# Changing a nanobody against a putative cell wall hydrolase

The target was a putative cell wall hydrolase from a viral metagenome.

Target sequence: MLQPGTILADELDDISVAKTIAGEAIGEGYVGMYAVACVIQNRMIKSSMSKRPILRPVEVTRVGFYGKDNKVALRGYLKAKKALLKLVYTLNRLELKDITGGATHFENVEAYGRPRWSKNMIITCKIGRHTFFKIRERS

Starting nanobody, numbered sequentially along the chain: QVQLQESGGGLVQAGGSLRLSCAASGSTGYIRYMGWYRQAPGKQREFVAISFAGGTDYAGSVKGRFTISRDNAKNTVYLQMNSLEPEDTAVYYCNVGTRSGSYWGQGTQVTVSA

A model of the two together, with the target as the first chain:
Amino acid sequence: MLQPGTILADELDDISVAKTIAGEAIGEGYVGMYAVACVIQNRMIKSSMSKRPILRPVEVTRVGFYGKDNKVALRGYLKAKKALLKLVYTLNRLELKDITGGATHFENVEAYGRPRWSKNMIITCKIGRHTFFKIRERS
Amino acid sequence: QVQLQESGGGLVQAGGSLRLSCAASGSTGYIRYMGWYRQAPGKQREFVAISFAGGTDYAGSVKGRFTISRDNAKNTVYLQMNSLEPEDTAVYYCNVGTRSGSYWGQGTQVTVSA
Repeated sequence: MLQPGTILADELDDISVAKTIAGEAIGEGYVGMYAVACVIQNRMIKSSMSKRPILRPVEVTRVGFYGKDNKVALRGYLKAKKALLKLVYTLNRLELKDITGGATHFENVEAYGRPRWSKNMIITCKIGRHTFFKIRERS
Repeated sequence: QVQLQESGGGLVQAGGSLRLSCAASGSTGYIRYMGWYRQAPGKQREFVAISFAGGTDYAGSVKGRFTISRDNAKNTVYLQMNSLEPEDTAVYYCNVGTRSGSYWGQGTQVTVSA
């Protein structure tokens, strides 16, 4: 059985992930937020290939995601709370059907330019204003 | 506590087939993914295939030849390996991810002779 403190910590982590997704893509609607969640899932799946797998989505969003912990994230979360928490529940179970072509990175290139980190990456798709990228695999 | 039991390895001639199985038991809870890795002598362990509710993924070197499948009722993952090549010779390890951790089997030897 889960401990009371464990339940609260999980709930706060889920809210943090939901806020991050909203902060990244609330303006792109549900499909855009779903795509960001797929990137998080893809990073978790790729981590299972390493010695230090990422076991929780909040570990992904803790580093490298721009939109967390700001007013846009909070307002977006409050606006779409039920849908976001359902999305995060699905993400925690790795149940998302990936729509990003395996992407592990994304950026609004039109607004912020092509990032240096994308120089050697493969563009997989564009959803809303976001361009999605994956790492080029070595054979 | 999660325990993994692999089976199905062995010796096979090039072009042959083998099917690996790995059963997870114990206090698993929700199993988020099950997968296969392999390690040839003198090499690092490398990814082979993974199965999760959202889909599957394969290493490029085995796509089209290997098929991962999963029986959730038995907490068992399978790897059907067809068109085996000597380069597929390795110890194959089962890997299972749960909320609490990532668990590894002891491995099963697959040897593909020319």

Every structure and outcome below was computed, and none was confirmed by experiment.

## Tyr33Phe

Tyr33Phe made for a worse predicted binder than the starting design. In CDR1, Tyr33 had rested against target Ser48 and Leu94. Phenylalanine, the same ring without its hydroxyl, kept Ser48 but traded Leu94 for target Leu55. The hydroxyl may have suited this partly polar spot, though no hydrogen bond explained the loss. The starting sequence remained the working design.

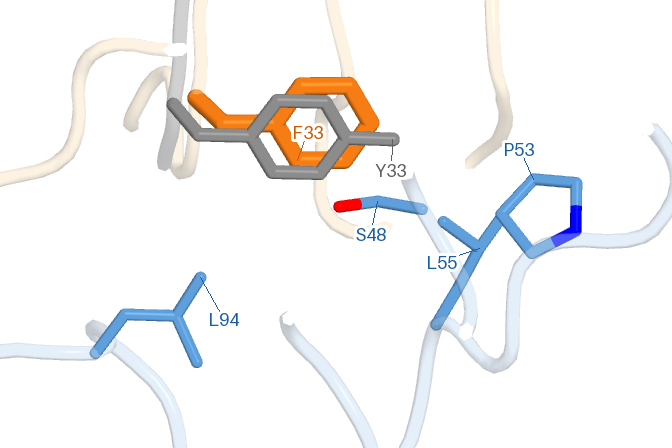
Tyr33Phe, with the old side chain in gray, the new one in orange, and target Ser48, Pro53, Leu55 and Leu94 in blue. Dashes in these pictures mark polar contacts in a single prediction; only those that persist from model to model count as bonds in the text.

## Tyr33Phe + Phe52Gly + Ala53Arg

Tyr33Phe + Phe52Gly + Ala53Arg sharply reduced predicted affinity. In CDR2, Phe52 had covered target Ile45 and Leu94, while Ala53 lay against Glu95 and hydrogen-bonded through its backbone to Lys97. The mutant could not be placed reliably. Stripping a ring from a hydrophobic patch plausibly added to the cost of Tyr33Phe, but the bulky new arginine could also have contributed.

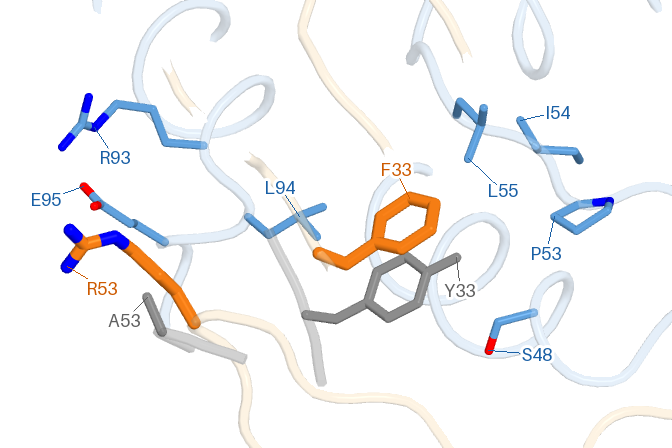
Ala53Arg and Tyr33Phe, with target residues including Ser48, Leu55, Leu94 and Glu95.

## Gly54Leu + Asp57Glu + Ser102Gln

Owing to Gly54Leu + Asp57Glu + Ser102Gln, the modelled complex strengthened, and this mutant became the working design. In CDR2, Leu54 gave up glycine's backbone hydrogen bond with target Leu94 and lay against Glu95 and Lys97, whose carbon stems can accommodate a nonpolar neighbour. Glu57 in CDR2 and Gln102 in CDR3 turned glancing contacts with target Met49 and Pro53, respectively, into packing.

Elsewhere, binder Arg32 gained a hydrogen bond to target Asn92, binder Tyr37 gained one to the target's Ser50 backbone, and binder Ile50 met target Ser48. Binder Ala53 lost its bond to Lys97. Longer side chains apparently closed gaps, though no single change could be credited.

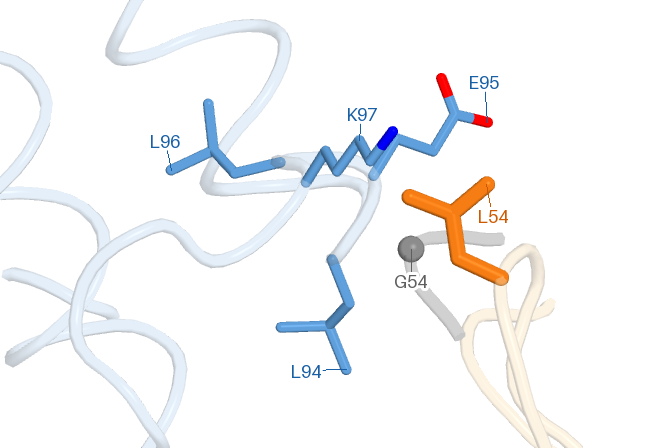
Gly54Leu beside target Leu94, Glu95, Leu96 and Lys97.

## Tyr30Gln + Arg99Gln + Ser100Asp

Under Tyr30Gln + Arg99Gln + Ser100Asp, the predicted interaction was strongly disfavoured. In CDR1, Gln30 still leaned on target Arg93 but lacked tyrosine's hydrogen bonds to that residue's backbone and to Glu95. In CDR3, Gln99 lost arginine's salt bridges to target Asp10 and Asp14 and its hydrogen bond to Asn92, while Asp100 found no lasting partner. A more negative loop probably suited that acidic patch poorly.

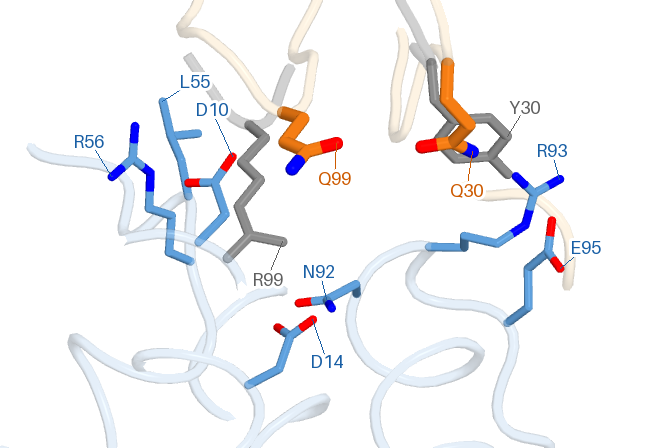
Arg99Gln and Tyr30Gln, with target residues including Asp10, Asp14, Arg93 and Glu95.

## Tyr30Asp + Arg32Tyr + Phe52Arg

Tyr30Asp + Arg32Tyr + Phe52Arg made for a far worse predicted binder. In the working design, Arg32 of CDR1 had hydrogen-bonded to target Leu55 and Asn92, and binder Phe52 had covered target Ile45, Ser48 and Leu94. No dependable arrangement emerged for the mutant. Placing a charge on that largely hydrophobic patch while replacing the CDR1 hydrogen-bonding residues was a plausible cause.

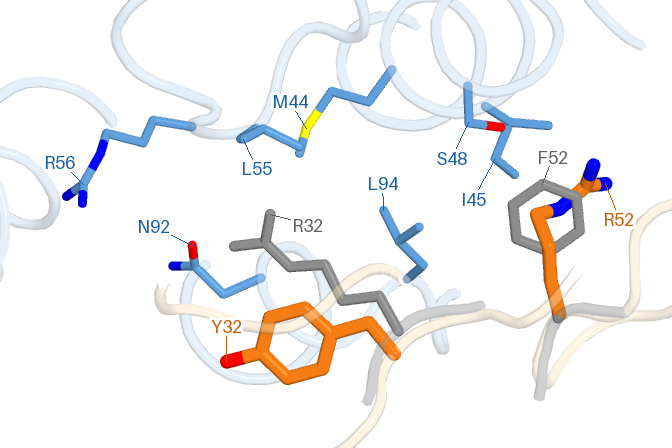
Arg32Tyr and Phe52Arg laid onto the working design's pose, with target residues including Ile45, Leu55, Asn92 and Leu94.

## Tyr30Glu + Arg99Ser + Gly101Met

Tyr30Glu + Arg99Ser + Gly101Met greatly lowered computed affinity. The mutant's position was uncertain, so its contacts could not be read. Serine lacked the charge and reach that had tied binder Arg99 to target Asp10 and Asp14, and Glu30 risked repelling target Glu95. Methionine added bulk where Gly101 of CDR3 had only grazed target Leu55.

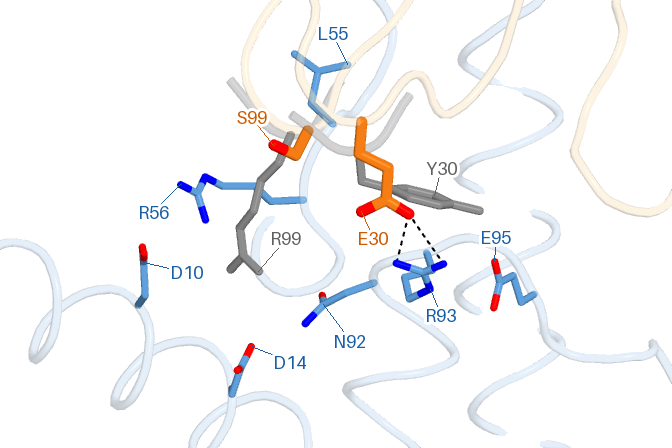
Arg99Ser and Tyr30Glu, with target residues including Asp10, Asp14, Arg93 and Glu95.

## Tyr30Ala + Ala53Trp + Arg99Ser

With Tyr30Ala + Ala53Trp + Arg99Ser, the modelled complex weakened greatly. Binder Ala53 had only brushed target Leu94 and Glu95, and without a trustworthy structure it was unclear whether tryptophan fitted there. Any benefit was probably outweighed by shortening binder Tyr30 and Arg99, which had held separate parts of the target.

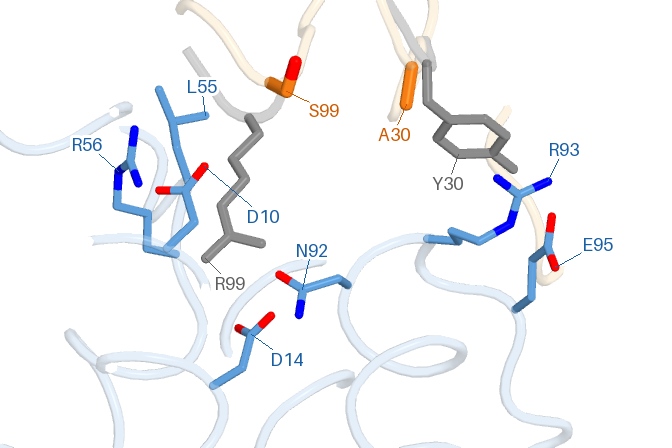
Arg99Ser and Tyr30Ala laid onto the working design's pose, with target residues including Asp10, Asp14, Arg93 and Glu95.

## Tyr30Asp

Under Tyr30Asp alone, predicted binding was disfavoured. Tyrosine had lain against target Arg93 and hydrogen-bonded to its backbone and to Glu95, whereas aspartate made no persistent contact. Binder Arg32 also exchanged a hydrogen bond to target Asn92 for packing, and binder Ile50 left target Met49. A negative charge near Arg93 was apparently no substitute for the ring's reach.

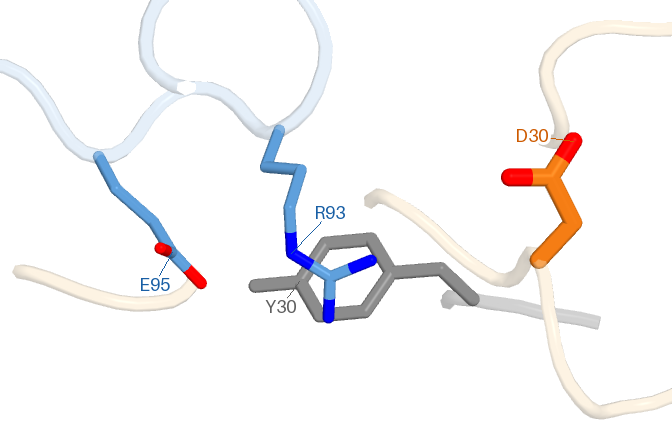
Tyr30Asp with target Arg93 and Glu95.

## Tyr30Trp + Arg32Gly + Ser100Gly

Tyr30Trp + Arg32Gly + Ser100Gly gave a much poorer predicted binder. Its placement on the target was unresolved. Glycine removed the side chain with which binder Arg32 had reached target Leu55, Asn92 and Leu94, whereas binder Ser100 had merely skimmed target Arg56. The new glycines may also have loosened their loops, and tryptophan's share remained unknown.

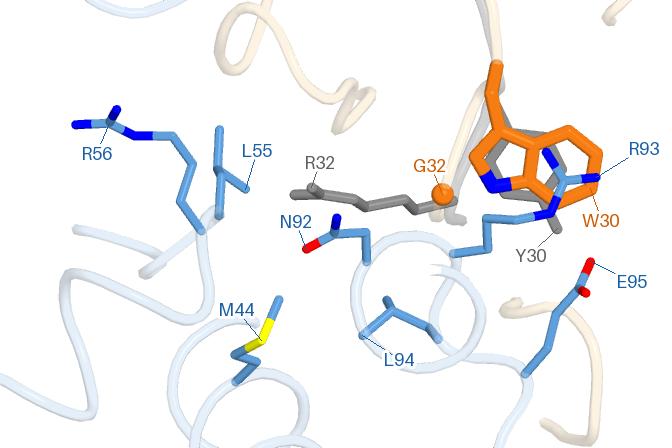
Arg32Gly and Tyr30Trp, with target residues including Leu55, Asn92, Arg93 and Glu95.

## Tyr30Phe + Phe52Arg + Gln102Arg

Tyr30Phe + Phe52Arg + Gln102Arg cut predicted affinity steeply. No reliable binding geometry was found. The mutant lacked the Tyr30 hydroxyl and put arginines where binder Phe52 had met target Ile45 and binder Gln102 had met target Pro53. Extra positive charge may have been unwelcome on a surface mixing hydrophobic and basic residues.

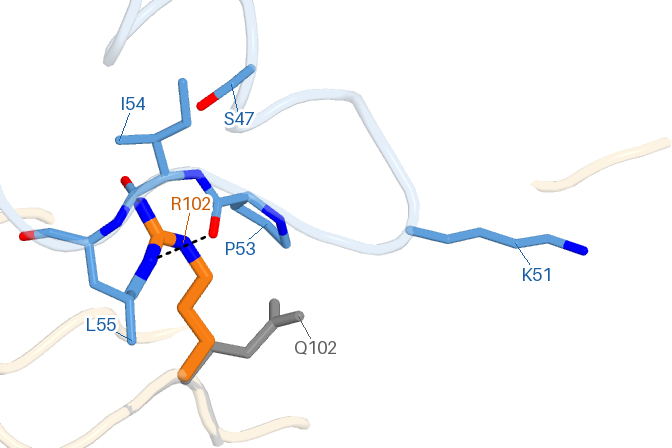
Gln102Arg with target Ser47, Lys51, Pro53, Ile54 and Leu55.

## Tyr30Ser

Owing to Tyr30Ser, the modelled complex weakened. Serine retained a hydroxyl but held neither target Arg93 nor Glu95. Binder Arg32 lost a hydrogen bond to target Asn92, and binder Ile50 left target Met49, while new packing by binder Arg32 and Tyr33 did not compensate. Taken with Tyr30Asp, this suggested that a polar group here needed a large side chain to carry it to the target.

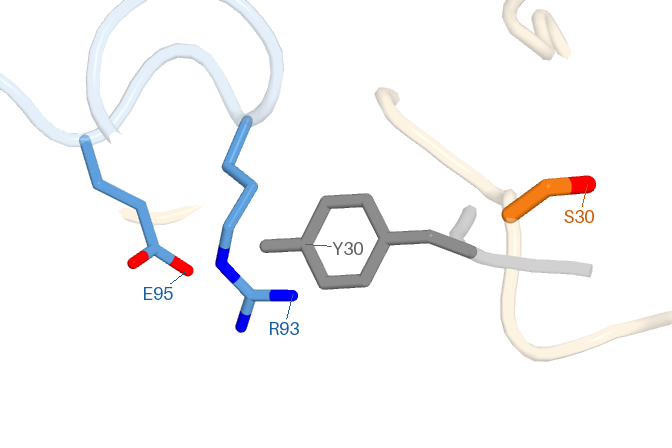
Tyr30Ser with target Arg93 and Glu95.

## Arg32Gln

Under Arg32Gln, the predicted interaction was favoured, and the change joined the working design. Glutamine preserved the hydrogen bonds to the backbones of target Leu55 and Asn92 and the packing against Leu94. Arginine's additional bond to Asn92 disappeared, while binder Tyr33 gained contact with target Leu55.

The contacts explained the gain only partly. A neutral amide can donate hydrogen bonds to backbone carbonyls, and here it may have done so without the cost of a positive charge near target Arg56.

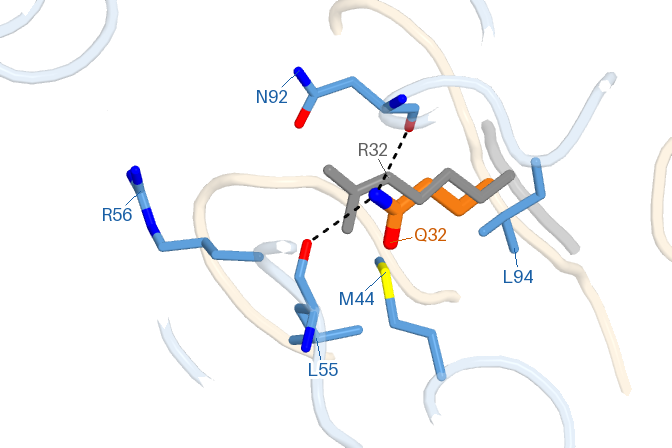
Arg32Gln with target Met44, Leu55, Arg56, Asn92 and Leu94.

## Ser27Met + Tyr30Glu + Gln32Ile

Ser27Met + Tyr30Glu + Gln32Ile made for a far worse predicted binder. Glu30 formed a salt bridge with target Arg93, and Ile32 rested against Arg93 and Leu94, but both positions lost their earlier hydrogen bonds. Binder position 27 stayed unengaged. The nanobody shifted, drawing its Tyr33 and Tyr37 toward target Ile54 and Arg52. The lost bonds had probably helped keep it aligned.

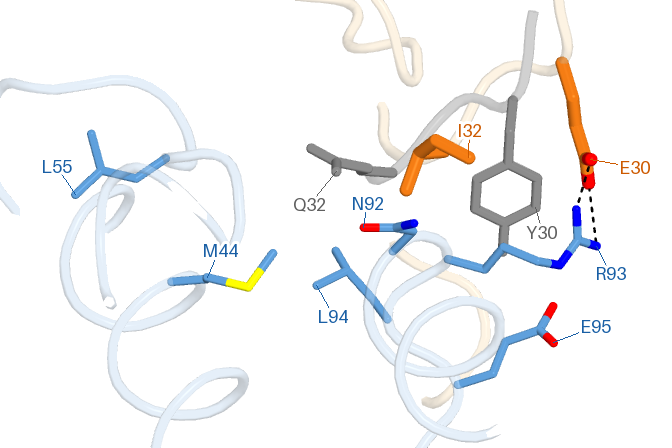
Gln32Ile and Tyr30Glu, with target residues including Leu55, Asn92, Arg93 and Leu94.

## Arg99His

Arg99His reduced predicted affinity. Histidine kept the position's backbone hydrogen bond to target Arg56 and sat against Asn92, but lost the salt bridges to Asp10 and Asp14 and the hydrogen bonds to Asp10 and Asn92. Binder Ile50 also left target Met49. Shorter and mostly neutral, histidine apparently could not serve the acidic patch, which seemed to matter more than relieving repulsion from Arg56.

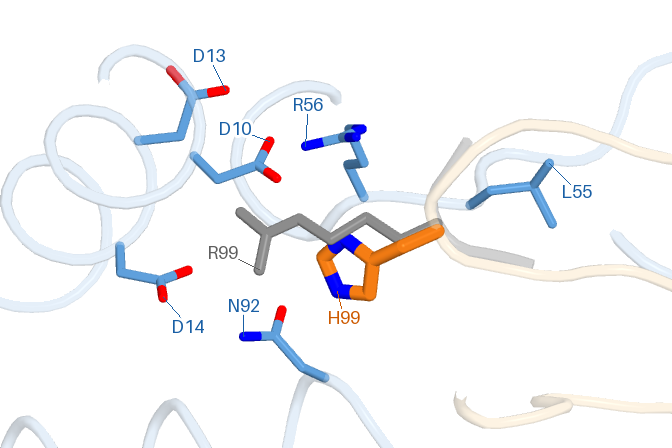
Arg99His with target residues including Asp10, Asp13, Asp14, Arg56 and Asn92.

## Tyr30Trp + Phe52Met + Arg99Leu

With Tyr30Trp + Phe52Met + Arg99Leu, the modelled complex became much weaker. Trp30 retained tyrosine's contacts with target Arg93 but touched Glu95 without hydrogen-bonding, and Met52 still met target Ile45. Leu99 lay against target Arg56 and Asn92 but could form no salt bridges. That was the most conspicuous loss, although the changes were not separated.

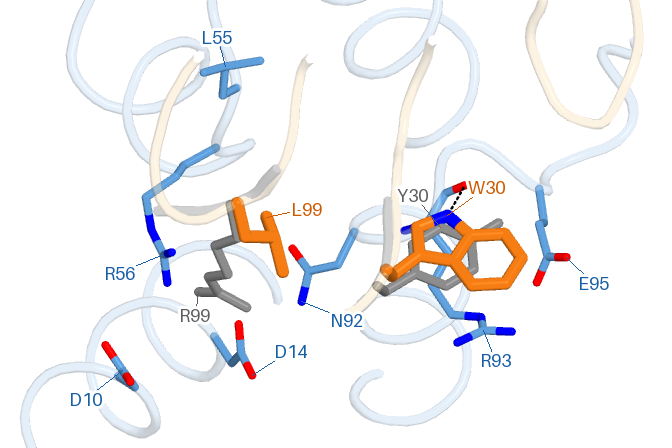
Arg99Leu and Tyr30Trp, with target residues including Asp10, Asp14, Arg56, Arg93 and Glu95.

## Tyr30Gln + Ile50Ser + Gly101Ile

Under Tyr30Gln + Ile50Ser + Gly101Ile, predicted binding was heavily disfavoured. The mutant had no well-defined placement. In CDR2, Ile50 had nestled against target Ser48 and Met49, and serine offered much less nonpolar surface. Losing the Tyr30 ring or crowding target Leu55 with Ile101 could also have contributed.

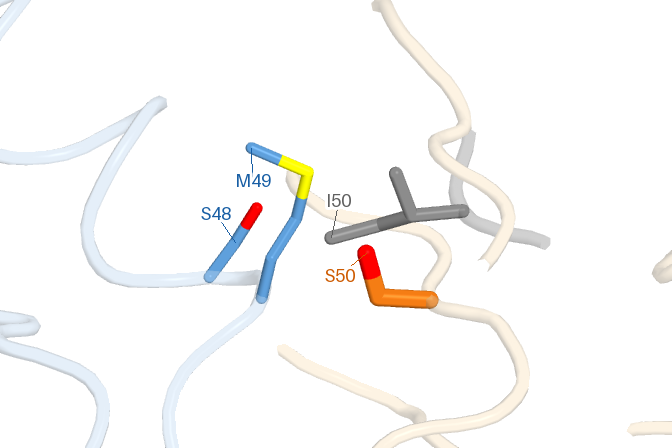
Ile50Ser with target Ser48 and Met49.

## Tyr30Trp + Leu54Gly + Arg99Ser

Tyr30Trp + Leu54Gly + Arg99Ser yielded a far poorer predicted binder. Trp30 again held target Arg93 without hydrogen-bonding to Glu95. Returning to Gly54 removed leucine's packing against target Glu95 and Lys97, though binder Ala53 moved against Glu95. Ser99 kept no stable contact. Losses across all three CDRs probably added up.

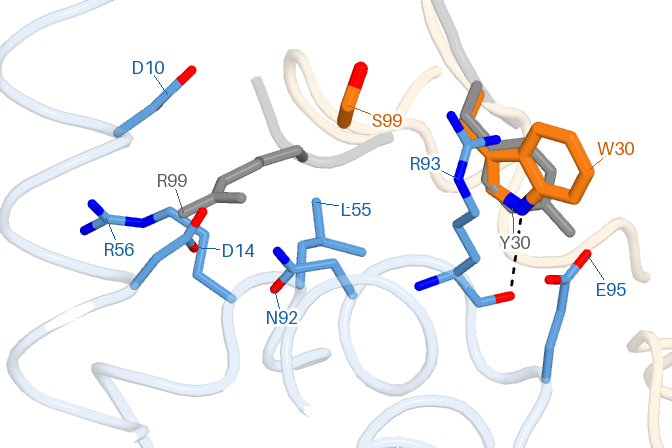
Arg99Ser and Tyr30Trp, with target residues including Asp10, Asp14, Arg93 and Glu95.

## Ser27Asn

Ser27Asn was about neutral for predicted affinity and was not carried forward. Neither side chain at this CDR1 position engaged the target consistently, so exchanging small polar residues presumably had little to alter.

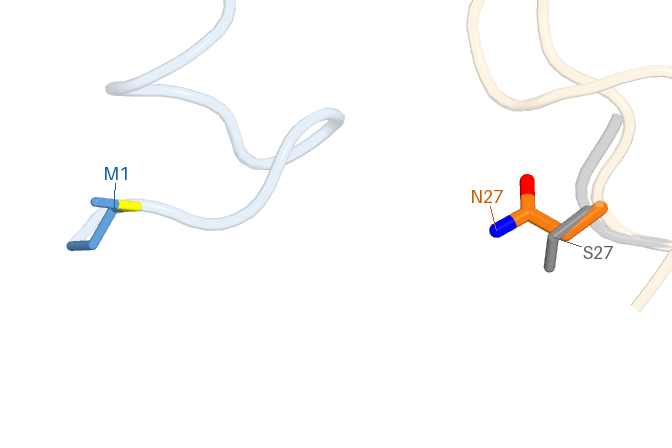
Ser27Asn with target Met1.

## Arg32Gln + Gly54Leu + Asp57Glu + Ser102Gln

The best design overall carried Arg32Gln + Gly54Leu + Asp57Glu + Ser102Gln. It was predicted to bind far better than the starting nanobody, with a confidently modelled interface.

Final sequence: QVQLQESGGGLVQAGGSLRLSCAASGSTGYIQYMGWYRQAPGKQREFVAISFALGTEYAGSVKGRFTISRDNAKNTVYLQMNSLEPEDTAVYYCNVGTRSGQYWGQGTQVTVSA

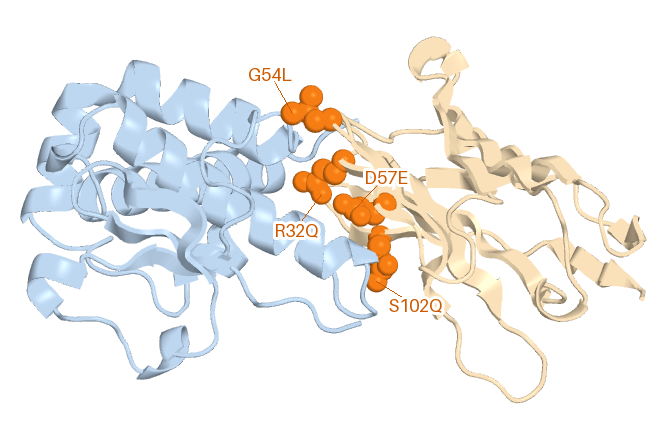
The whole final complex, with the target in pale blue, the binder in pale orange, and side chains that differ from the start as orange spheres.

## What this target wanted from a binder

The predictions favoured tyrosine at binder position 30, spanning target Arg93 and Glu95, and arginine at 99, bridging to target Asp10 and Asp14. At binder position 32 they preferred neutral glutamine to arginine for bonding to the backbones of target Leu55 and Asn92, and at 33 they preferred tyrosine to phenylalanine.

Around these, the favoured design covered target Ile45, Ser48 and Met49 with the hydrophobic binder residues Phe47, Ile50 and Phe52, while framework Tyr37 bonded to the target backbone at Ser48 and Ser50. The longer binder side chains Leu54, Glu57 and Gln102 extended the packing and were favoured as a group.

The predictions argued against short polar residues at binder position 30 and against giving up arginine at 99. Glycine or hydrophobic residues at 32, serine at 50, and glycine or arginine at 52 also looked best avoided, though that evidence came only from combined changes.